# Mutating a minibinder against a DUF4188 domain-containing protein

How can a small helical binder grip a surface made largely of oily side chains? This site on a DUF4188 domain-containing protein spreads leucines, valines and phenylalanines across helix, strand and loop, with a few polar residues among them. A binder must shield the hydrocarbon from water without crowding it or stranding polar groups.

Target sequence: MPQRPKRQTVDLSGYPDLVVIYLGMRVNALTGVKTLLGFGPKISAAVDAHPDGLLLHENFLLSLHHFGMRQYWRDFDSLEARSRSEPHRIWWRDFLKDSRGTGFWHETYLRSGGIEAVYVDMQSPAGLARFAPLVEPRGAMFTARHRAGLGGTSPGDAESEGEVYSG

Starting binder, 88 residues: SDEEAEQRAMIRRQKALIAELSDLTQQAADMAKDDPDLDDVMEQLFEVAMEAMHLHIRMKMKGVPAPAVYARMEKLADRSVDVVDAKQ

The predicted pose of the binder on its target:
């Protein structure tokens, strides 16, 4: 018998104040190579120190010239405290004066704005599933709208992926 | 193992990129500021530096155990920037 794709979501009930920050650095000139290579070990050391509230750190290669990272924090206060602590505060103060051949950006997402996830046949899940429990998307967790906390009509408490999306 | 073979290939490629970047850096260092070929050499230097930096970061993300190669790249990047700055 053919197997259906295994669809999973995450239980975020343990992370009511979750904050996600997504940021990147783009190399615009050769001096930016030096800047980025110098920044990497400092970021790695900061993550390896296991700062209070840091749930997960992910690195990305967005393109040849563009490198990114994503961090998941327990709450905004823990993120803010880390951003203002030494040596991170000094890094950003100096960087804002002179980007030294790079550009940068960041985006901050708050749980209050709605956060949800789906994983299908993922043996090594990324993101939220690396720190939050994986569960079957049943009841109020069945639709993306309800998982994100946006309300609306729910399929029903007993419904599952197989019962609603047959096939 | 396939993973060990993949790591060895990455190290070999990075050593080649470092050698190429080193050669281009020395070539630029030896050229006069008004050399008509300098812009071409500097463009090649930048492209090789970007490839080397990209692979350097990819190797670190995968945990490839090549500390001597990492140190060579960092030192070379410093020199390459100094050389390019001196020509501008």
């Amino acid at each position: 018998m053919p197997q259906r794709p295994k669809r999973q979501t995450v239980d975020l009930s343990g992370y009511p104040d979750l904050v996600v920050i997504y940021l990147g650095m783009r190399v615009n000139a050769l001096t930016g190579v030096k800047t980025l290579l110098g920044f990497g070990p400092k970021i790695s050391a900061a993550v390896d120190a296991h700062p209070d509230g840091l749930l997960l750190h992910e690195n990305f290669l967005l393109s040849l010239h563009h490198f990114g990272m994503r961090q998941y924090w327990r709450d905004f206060d823990s993120l803010e405290a880390r951003s203002r602590s030494e040596p991170h505060r000094i890094w950003w103060r100096d960087f804002l004066k002179d980007s030294r051949g790079t550009g940068f950006w960041h985006e901050t997402y708050l749980r209050s704005g709605g956060i949800e996830a789906v994983y299908v046949d993922m043996q090594s899940p990324a993101g939220l599933a690396r720190f939050a429990p994986l569960v079957e998307p049943r009841g109020a967790m069945f639709t993306a709208r309800h998982r994100a906390g946006l309300g609306g009509t729910s399929p029903g408490d007993a419904e599952s992926e197989g019962e609603v999306y047959s096939g | 193992s396939d993973e060990e073979a993949e790591q060895r290939a990455m190290i070999r490629r990075q050593k080649a990129l470092i050698a190429e970047l080193s050669d281009l850096t020395q070539q630029a260092a030896d050229m006069a500021k008004d050399d008509p070929d300098l812009d071409d050499v500097m463009e090649q230097l930048f492209e090789v530096a970007m490839e080397a930096m990209h692979l350097h970061i990819r190797m670190k993300m995968k945990g490839v155990p090549a500390p001597a190669v990492y140190a060579r790249m960092e030192k070379l990047a410093d020199r390459s920037v100094d050389v390019v700055d001196a020509k501008q």

Nothing here is measured in a lab: a model predicts the structures and judges each effect from the interface. Every mutation is in the binder, and each mutant is built on and compared with the current lead, initially the starting design.

## Ile57→Met

What does an unbranched side chain do here on binder helix 2?

Ile57→Met is predicted to be neutral and is not kept. Isoleucine touches target Leu61 and Phe67, while methionine, also nonpolar, retains only Phe67.

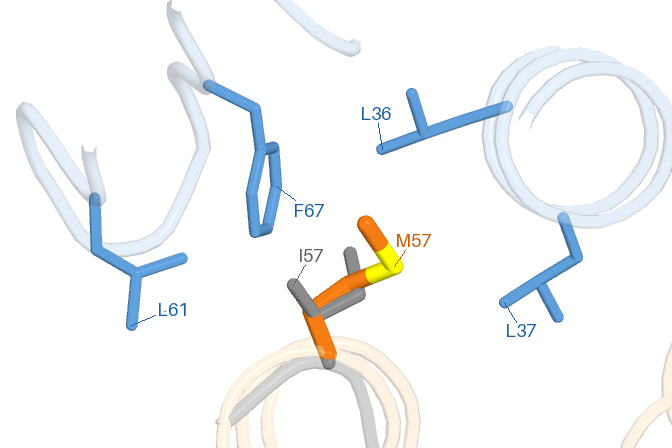
Ile57→Met, with the old side chain gray, the new one orange, and target Leu36, Leu37, Leu61 and Phe67 blue. Dashes in these pictures mark polar contacts in a single prediction; the text follows the consensus of the predictions, so the two can differ.

## Glu51→Asn

Does removing this negative charge from helix 2 matter?

Glu51→Asn is computed to be neutral, so the current lead stands. Glutamate only grazes target Leu64, and asparagine has no lasting contact. Nearby, binder Met50 gains target Leu36 while binder Met53 loses target Phe67.

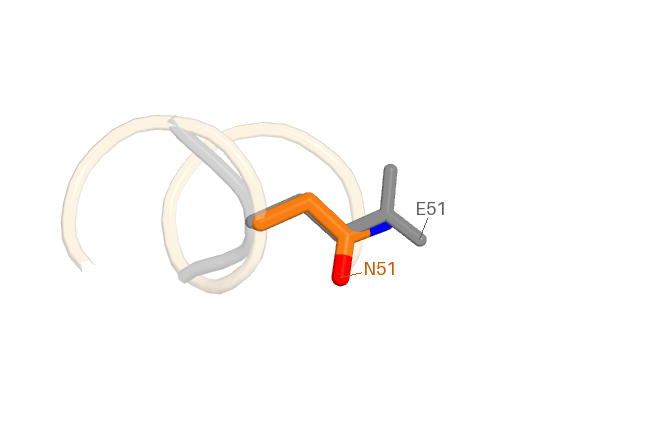
Glu51→Asn, with the old binder overlaid on the new pose and no target residue near enough to draw.

## Val81→Asn

How does a polar amide compare with valine on helix 3?

Val81→Asn gives a poorer predicted binder. Valine rests against target Leu30 and Thr31, whereas the mutant cannot be placed reliably. An amide probably makes a poor partner for the leucine's hydrocarbon.

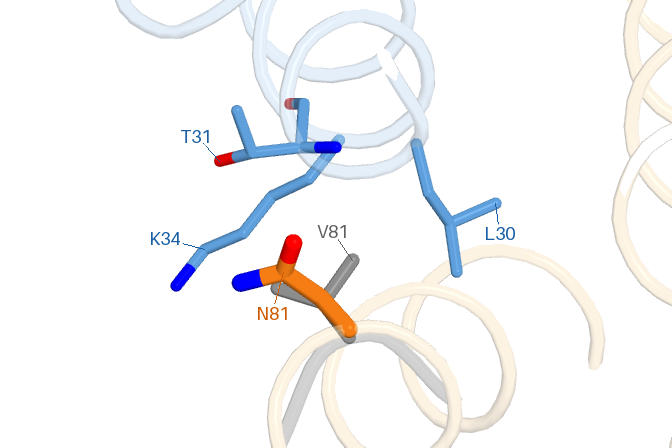
Val81→Asn beside target Leu30, Thr31 and Lys34.

## Phe46→Ile

What happens when an aromatic residue on helix 2 becomes aliphatic?

Phe46→Ile is predicted to be deleterious. The ring lies against target Ala29, Leu30 and His65, and without it the binding geometry is uncertain. Hydrophobicity alone seems insufficient, so the ring's shape may matter.

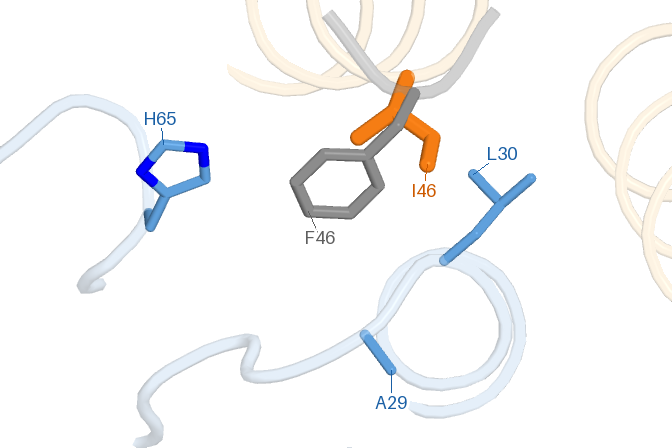
Phe46→Ile near target Ala29, Leu30 and His65.

## Arg58→Leu/Ala77→Gln

What if helix 2 loses a charge while helix 3 gains an amide?

Arg58→Leu/Ala77→Gln is computed to be unfavorable. Binder Arg58 contacts target Leu61, and binder Ala77 just reaches target Val33 and Leu37. The mutant has no dependable placement. Glutamine may crowd those nonpolar neighbors, but either mutation could be responsible.

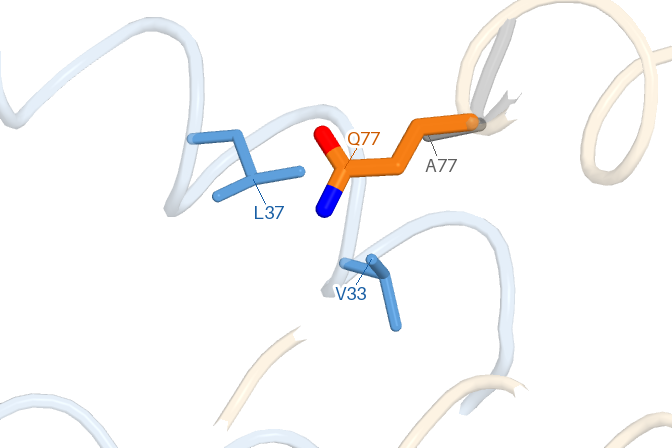
Ala77→Gln overlaid on the earlier pose, with target Val33 and Leu37.

## Phe46→Pro

How does proline fare in place of phenylalanine?

Phe46→Pro makes a poorer predicted binder. The ring that meets target Ala29, Leu30 and His65 is gone, and no reliable arrangement emerges. Proline, which cannot donate a backbone hydrogen bond, may also disturb helix 2.

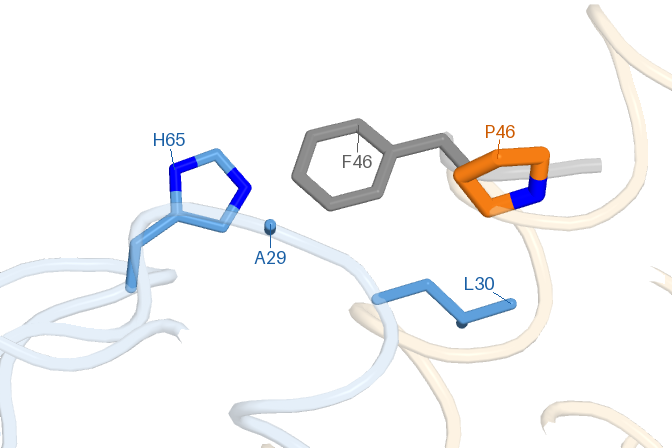
Phe46→Pro with target Ala29, Leu30 and His65.

## Ile57→Val

Does trimming one carbon from isoleucine make a difference?

Ile57→Val is predicted to be beneficial, and this mutant becomes the current lead. Both side chains touch target Leu61 and Phe67, so the contacts do not explain the gain. The smaller one may simply fit more comfortably.

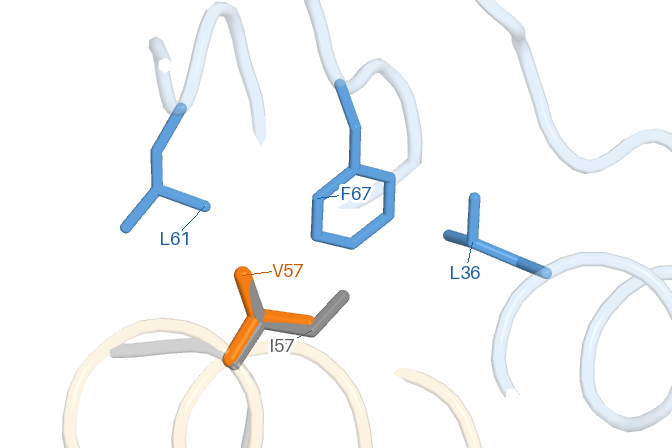
Ile57→Val among target Leu36, Leu61 and Phe67.

## Ser80→Tyr

What follows when a serine on helix 3 becomes a large aromatic residue?

Ser80→Tyr is computed to be unfavorable. Serine only brushes target Leu30, while tyrosine covers target Leu30, Val33 and Leu37. Other contacts form too, but binder Leu45 and Val81 lose target Leu30, and binder His56 loses target Leu37. The added bulk appears to displace useful packing.

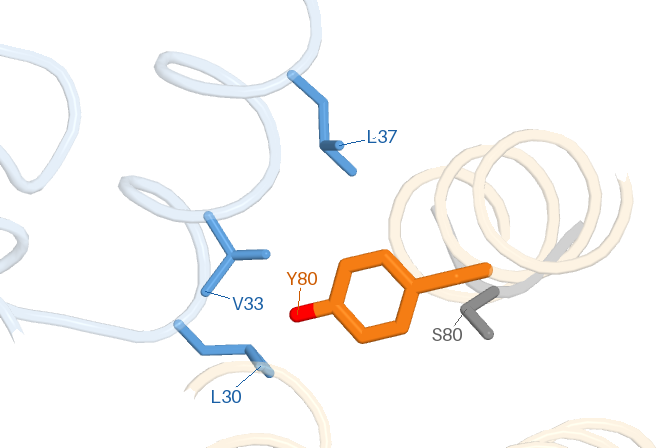
Ser80→Tyr near target Leu30, Val33 and Leu37, with the old binder overlaid on the new pose.

## Glu47→His

What does histidine do in place of this helix 2 glutamate?

Glu47→His is predicted to be neutral and is set aside. Glutamate's faint contacts with target Leu64 and His65 disappear, and binder Met53 loses target Leu37, at no evident cost.

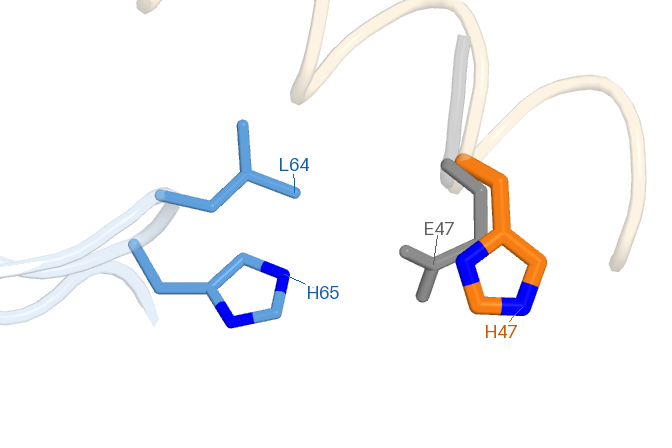
Glu47→His beside target Leu64 and His65.

## Glu47→Arg

And what if the charge there is reversed?

Glu47→Arg is also computed to be neutral, leaving the current lead unchanged. Arginine finds no consistent partner where glutamate skims target Leu64 and His65. Charge at this position seems to matter little.

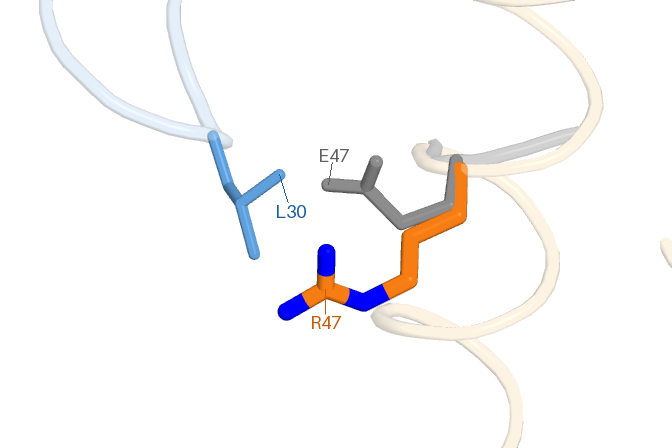
Glu47→Arg with target Leu30, the old binder superimposed on the new pose.

## Glu51→His/Val81→Ala

How does a histidine on helix 2 combine with a smaller residue on helix 3?

Glu51→His/Val81→Ala is predicted to be neutral and is not carried forward. Binder His51 settles against target Leu64, which glutamate hardly reaches. Binder Ala81 touches target Lys34 instead of Leu30 and Thr31. Both mutations may be harmless, or their effects may cancel.

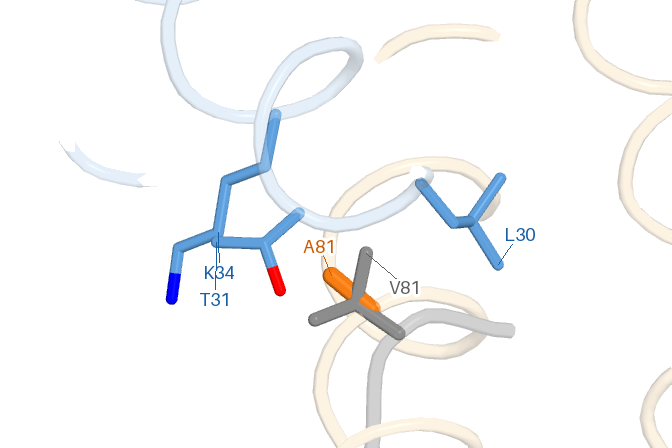
Val81→Ala near target Leu30, Thr31 and Lys34.

## Asp78→Glu/Val81→Leu

What if two helix 3 residues each grow by a carbon?

Asp78→Glu/Val81→Leu is a much poorer predicted binder. Binder Asp78 meets target Lys34, and binder Val81 meets target Leu30 and Thr31, but the mutant's position is unresolved. Since the chemistry is conserved, length is the likely problem, though neither mutation is tested alone.

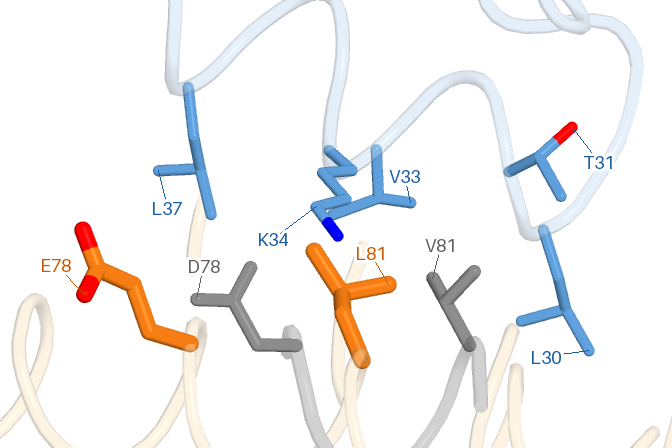
Asp78→Glu/Val81→Leu with target Leu30, Thr31, Val33, Lys34 and Leu37.

## His54→Tyr/Met61→His

What comes of enlarging one ring on helix 2 and adding another?

His54→Tyr/Met61→His is computed to be strongly unfavorable. Binder His54 lies against target Leu61 and Leu64, and binder Met61 against target Asn59 and Leu61. No trustworthy pose emerges for the mutant. Tyrosine's bulk, the new histidine's polarity or both could be at fault.

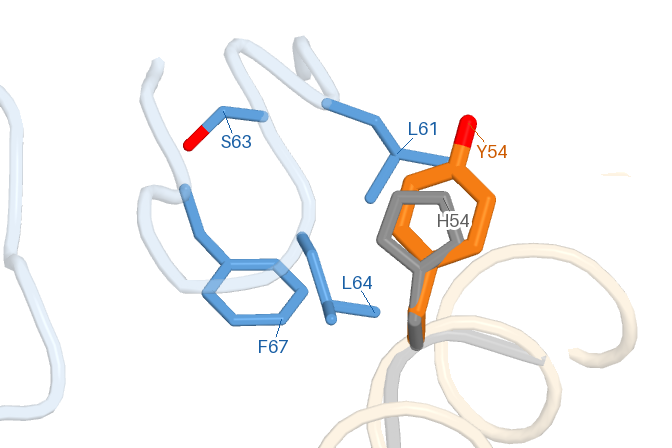
His54→Tyr overlaid on the earlier pose, with target Leu61, Ser63, Leu64 and Phe67.

## His54→Ser

How does a small polar residue compare with that histidine?

His54→Ser is predicted to be deleterious. Serine keeps target Leu64 but loses target Leu61, suggesting that it is too short to span both. Elsewhere, binder Met61 gains target Phe60 and binder Met53 loses target Leu37.

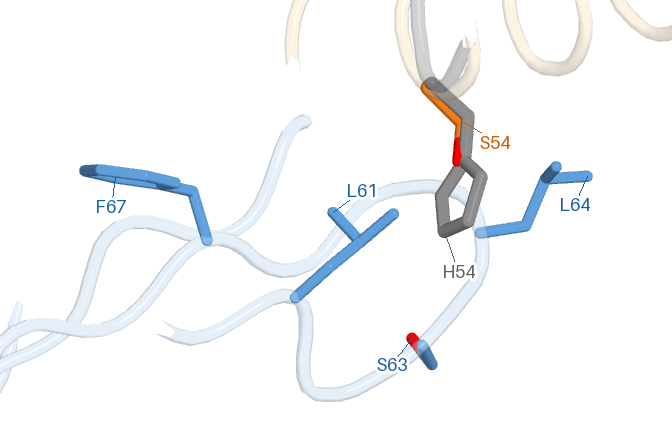
His54→Ser beside target Leu61, Ser63, Leu64 and Phe67.

## Met73→Phe

What happens when a flexible chain on helix 3 becomes a rigid ring?

Met73→Phe is computed to be strongly favorable and joins Ile57→Val in the current lead. Methionine has no stable contact with the target, whereas phenylalanine reaches target Leu37. Binder Met50 also gains target Phe67. The ring plausibly extends the hydrophobic interface while leaving existing packing intact.

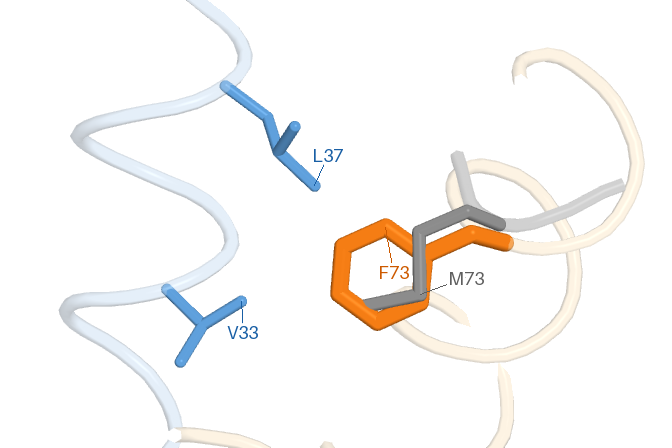
Met73→Phe near target Val33 and Leu37.

## Phe46→Tyr

How much does one added hydroxyl matter?

Phe46→Tyr is predicted to be highly deleterious. In the current lead, phenylalanine contacts target Val27, Ala29, Leu30 and His65. Tyrosine instead meets target Leu30, Val33 and Lys34, and the binder shifts, with its Leu45 leaving target Leu30 and its Met50 leaving target Leu64. New contacts toward target Leu36, Leu37 and Gly40 apparently cannot compensate. The original niche may have no room for a hydroxyl.

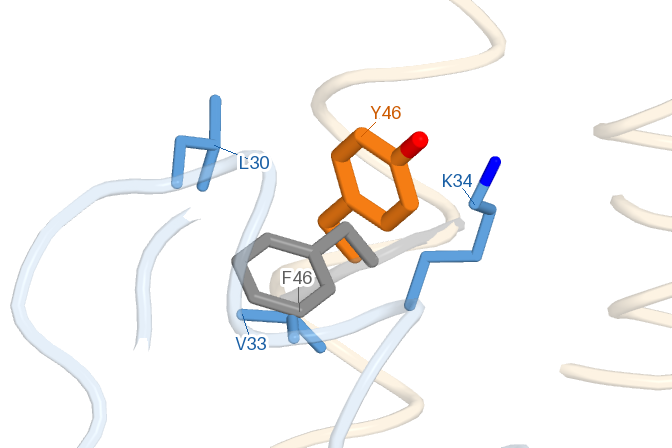
Phe46→Tyr with target Leu30, Val33 and Lys34, the old binder overlaid on the new pose.

## Ala77→Trp

What does the largest side chain do in place of a methyl group?

Ala77→Trp yields a far poorer predicted binder. Alanine lightly touches target Val33 and Leu37, and the mutant cannot be positioned with confidence. Space is probably tight here, which would also fit the earlier double mutant containing Ala77→Gln.

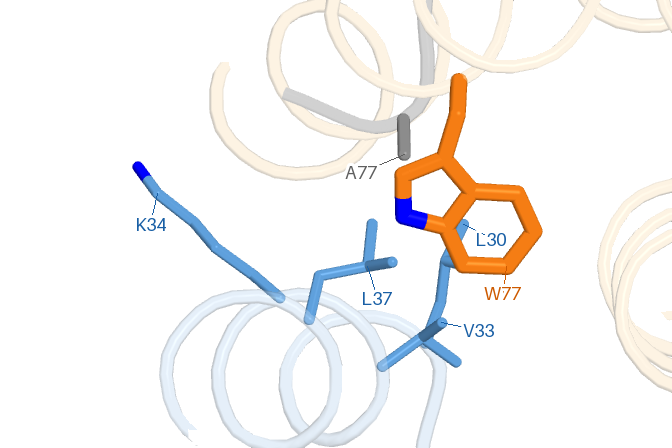
Ala77→Trp among target Leu30, Val33, Lys34 and Leu37.

## Met50→Val/Met53→Leu

What if two methionines on helix 2 become branched residues?

Met50→Val/Met53→Leu is a better predicted binder and becomes the current lead. Binder Val50 keeps target Leu64 and His65 but gives up Val27 and Phe67. Binder Leu53 keeps target Val33, Leu36 and Leu37 and adds Phe67. Binder Phe46 also gains target Asn28, and binder His54 forms a hydrogen bond to the backbone of target Leu64. Less flexible side chains may pack more neatly, but neither mutation can be credited alone.

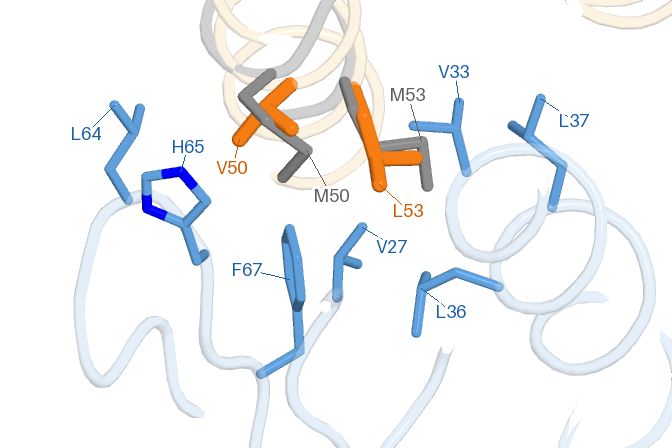
Met50→Val/Met53→Leu with target Val27, Val33, Leu36, Leu37, Leu64, His65 and Phe67.

## What does this target want from a binder?

The best design overall carries Met50→Val/Met53→Leu/Ile57→Val/Met73→Phe and is a far better predicted binder than the start.

Its sequence: SDEEAEQRAMIRRQKALIAELSDLTQQAADMAKDDPDLDDVMEQLFEVAVEALHLHVRMKMKGVPAPAVYARFEKLADRSVDVVDAKQ

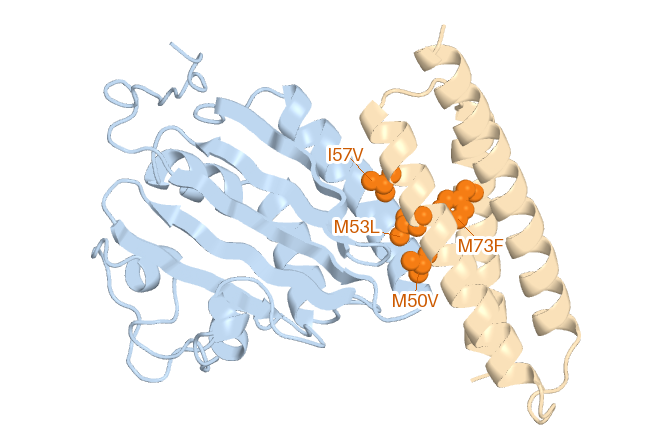
The final complex, with the target pale blue, the binder pale orange and the mutated side chains as orange spheres.

The predictions favor a closely fitted hydrophobic face on binder helix 2. Position 46 prefers phenylalanine, which lies against target Val27 through Leu30 and His65. Compact branched residues suit binder positions 50, 53 and 57, the last two sharing target Phe67. Histidine suits binder position 54, where it spans target Leu61 and Leu64 and is modelled hydrogen bonding to the backbone of target Ser63 and Leu64.

On helix 3, they favor phenylalanine at 73 against target Leu37, alanine at 77, and a small nonpolar residue at 81, where valine joins binder Leu45 and Val84 around target Leu30. Binder Asp78 forms a modelled salt bridge with target Lys34. Binder positions 47 and 51 appear tolerant, although Glu47 hydrogen bonds to target His65 in the final model.

The predictions argue against isoleucine, proline or tyrosine at binder position 46, serine at 54, large rings at 77 or 80, and asparagine at 81. They favor added bulk where it reaches the target's nonpolar surface without displacing the packing already there.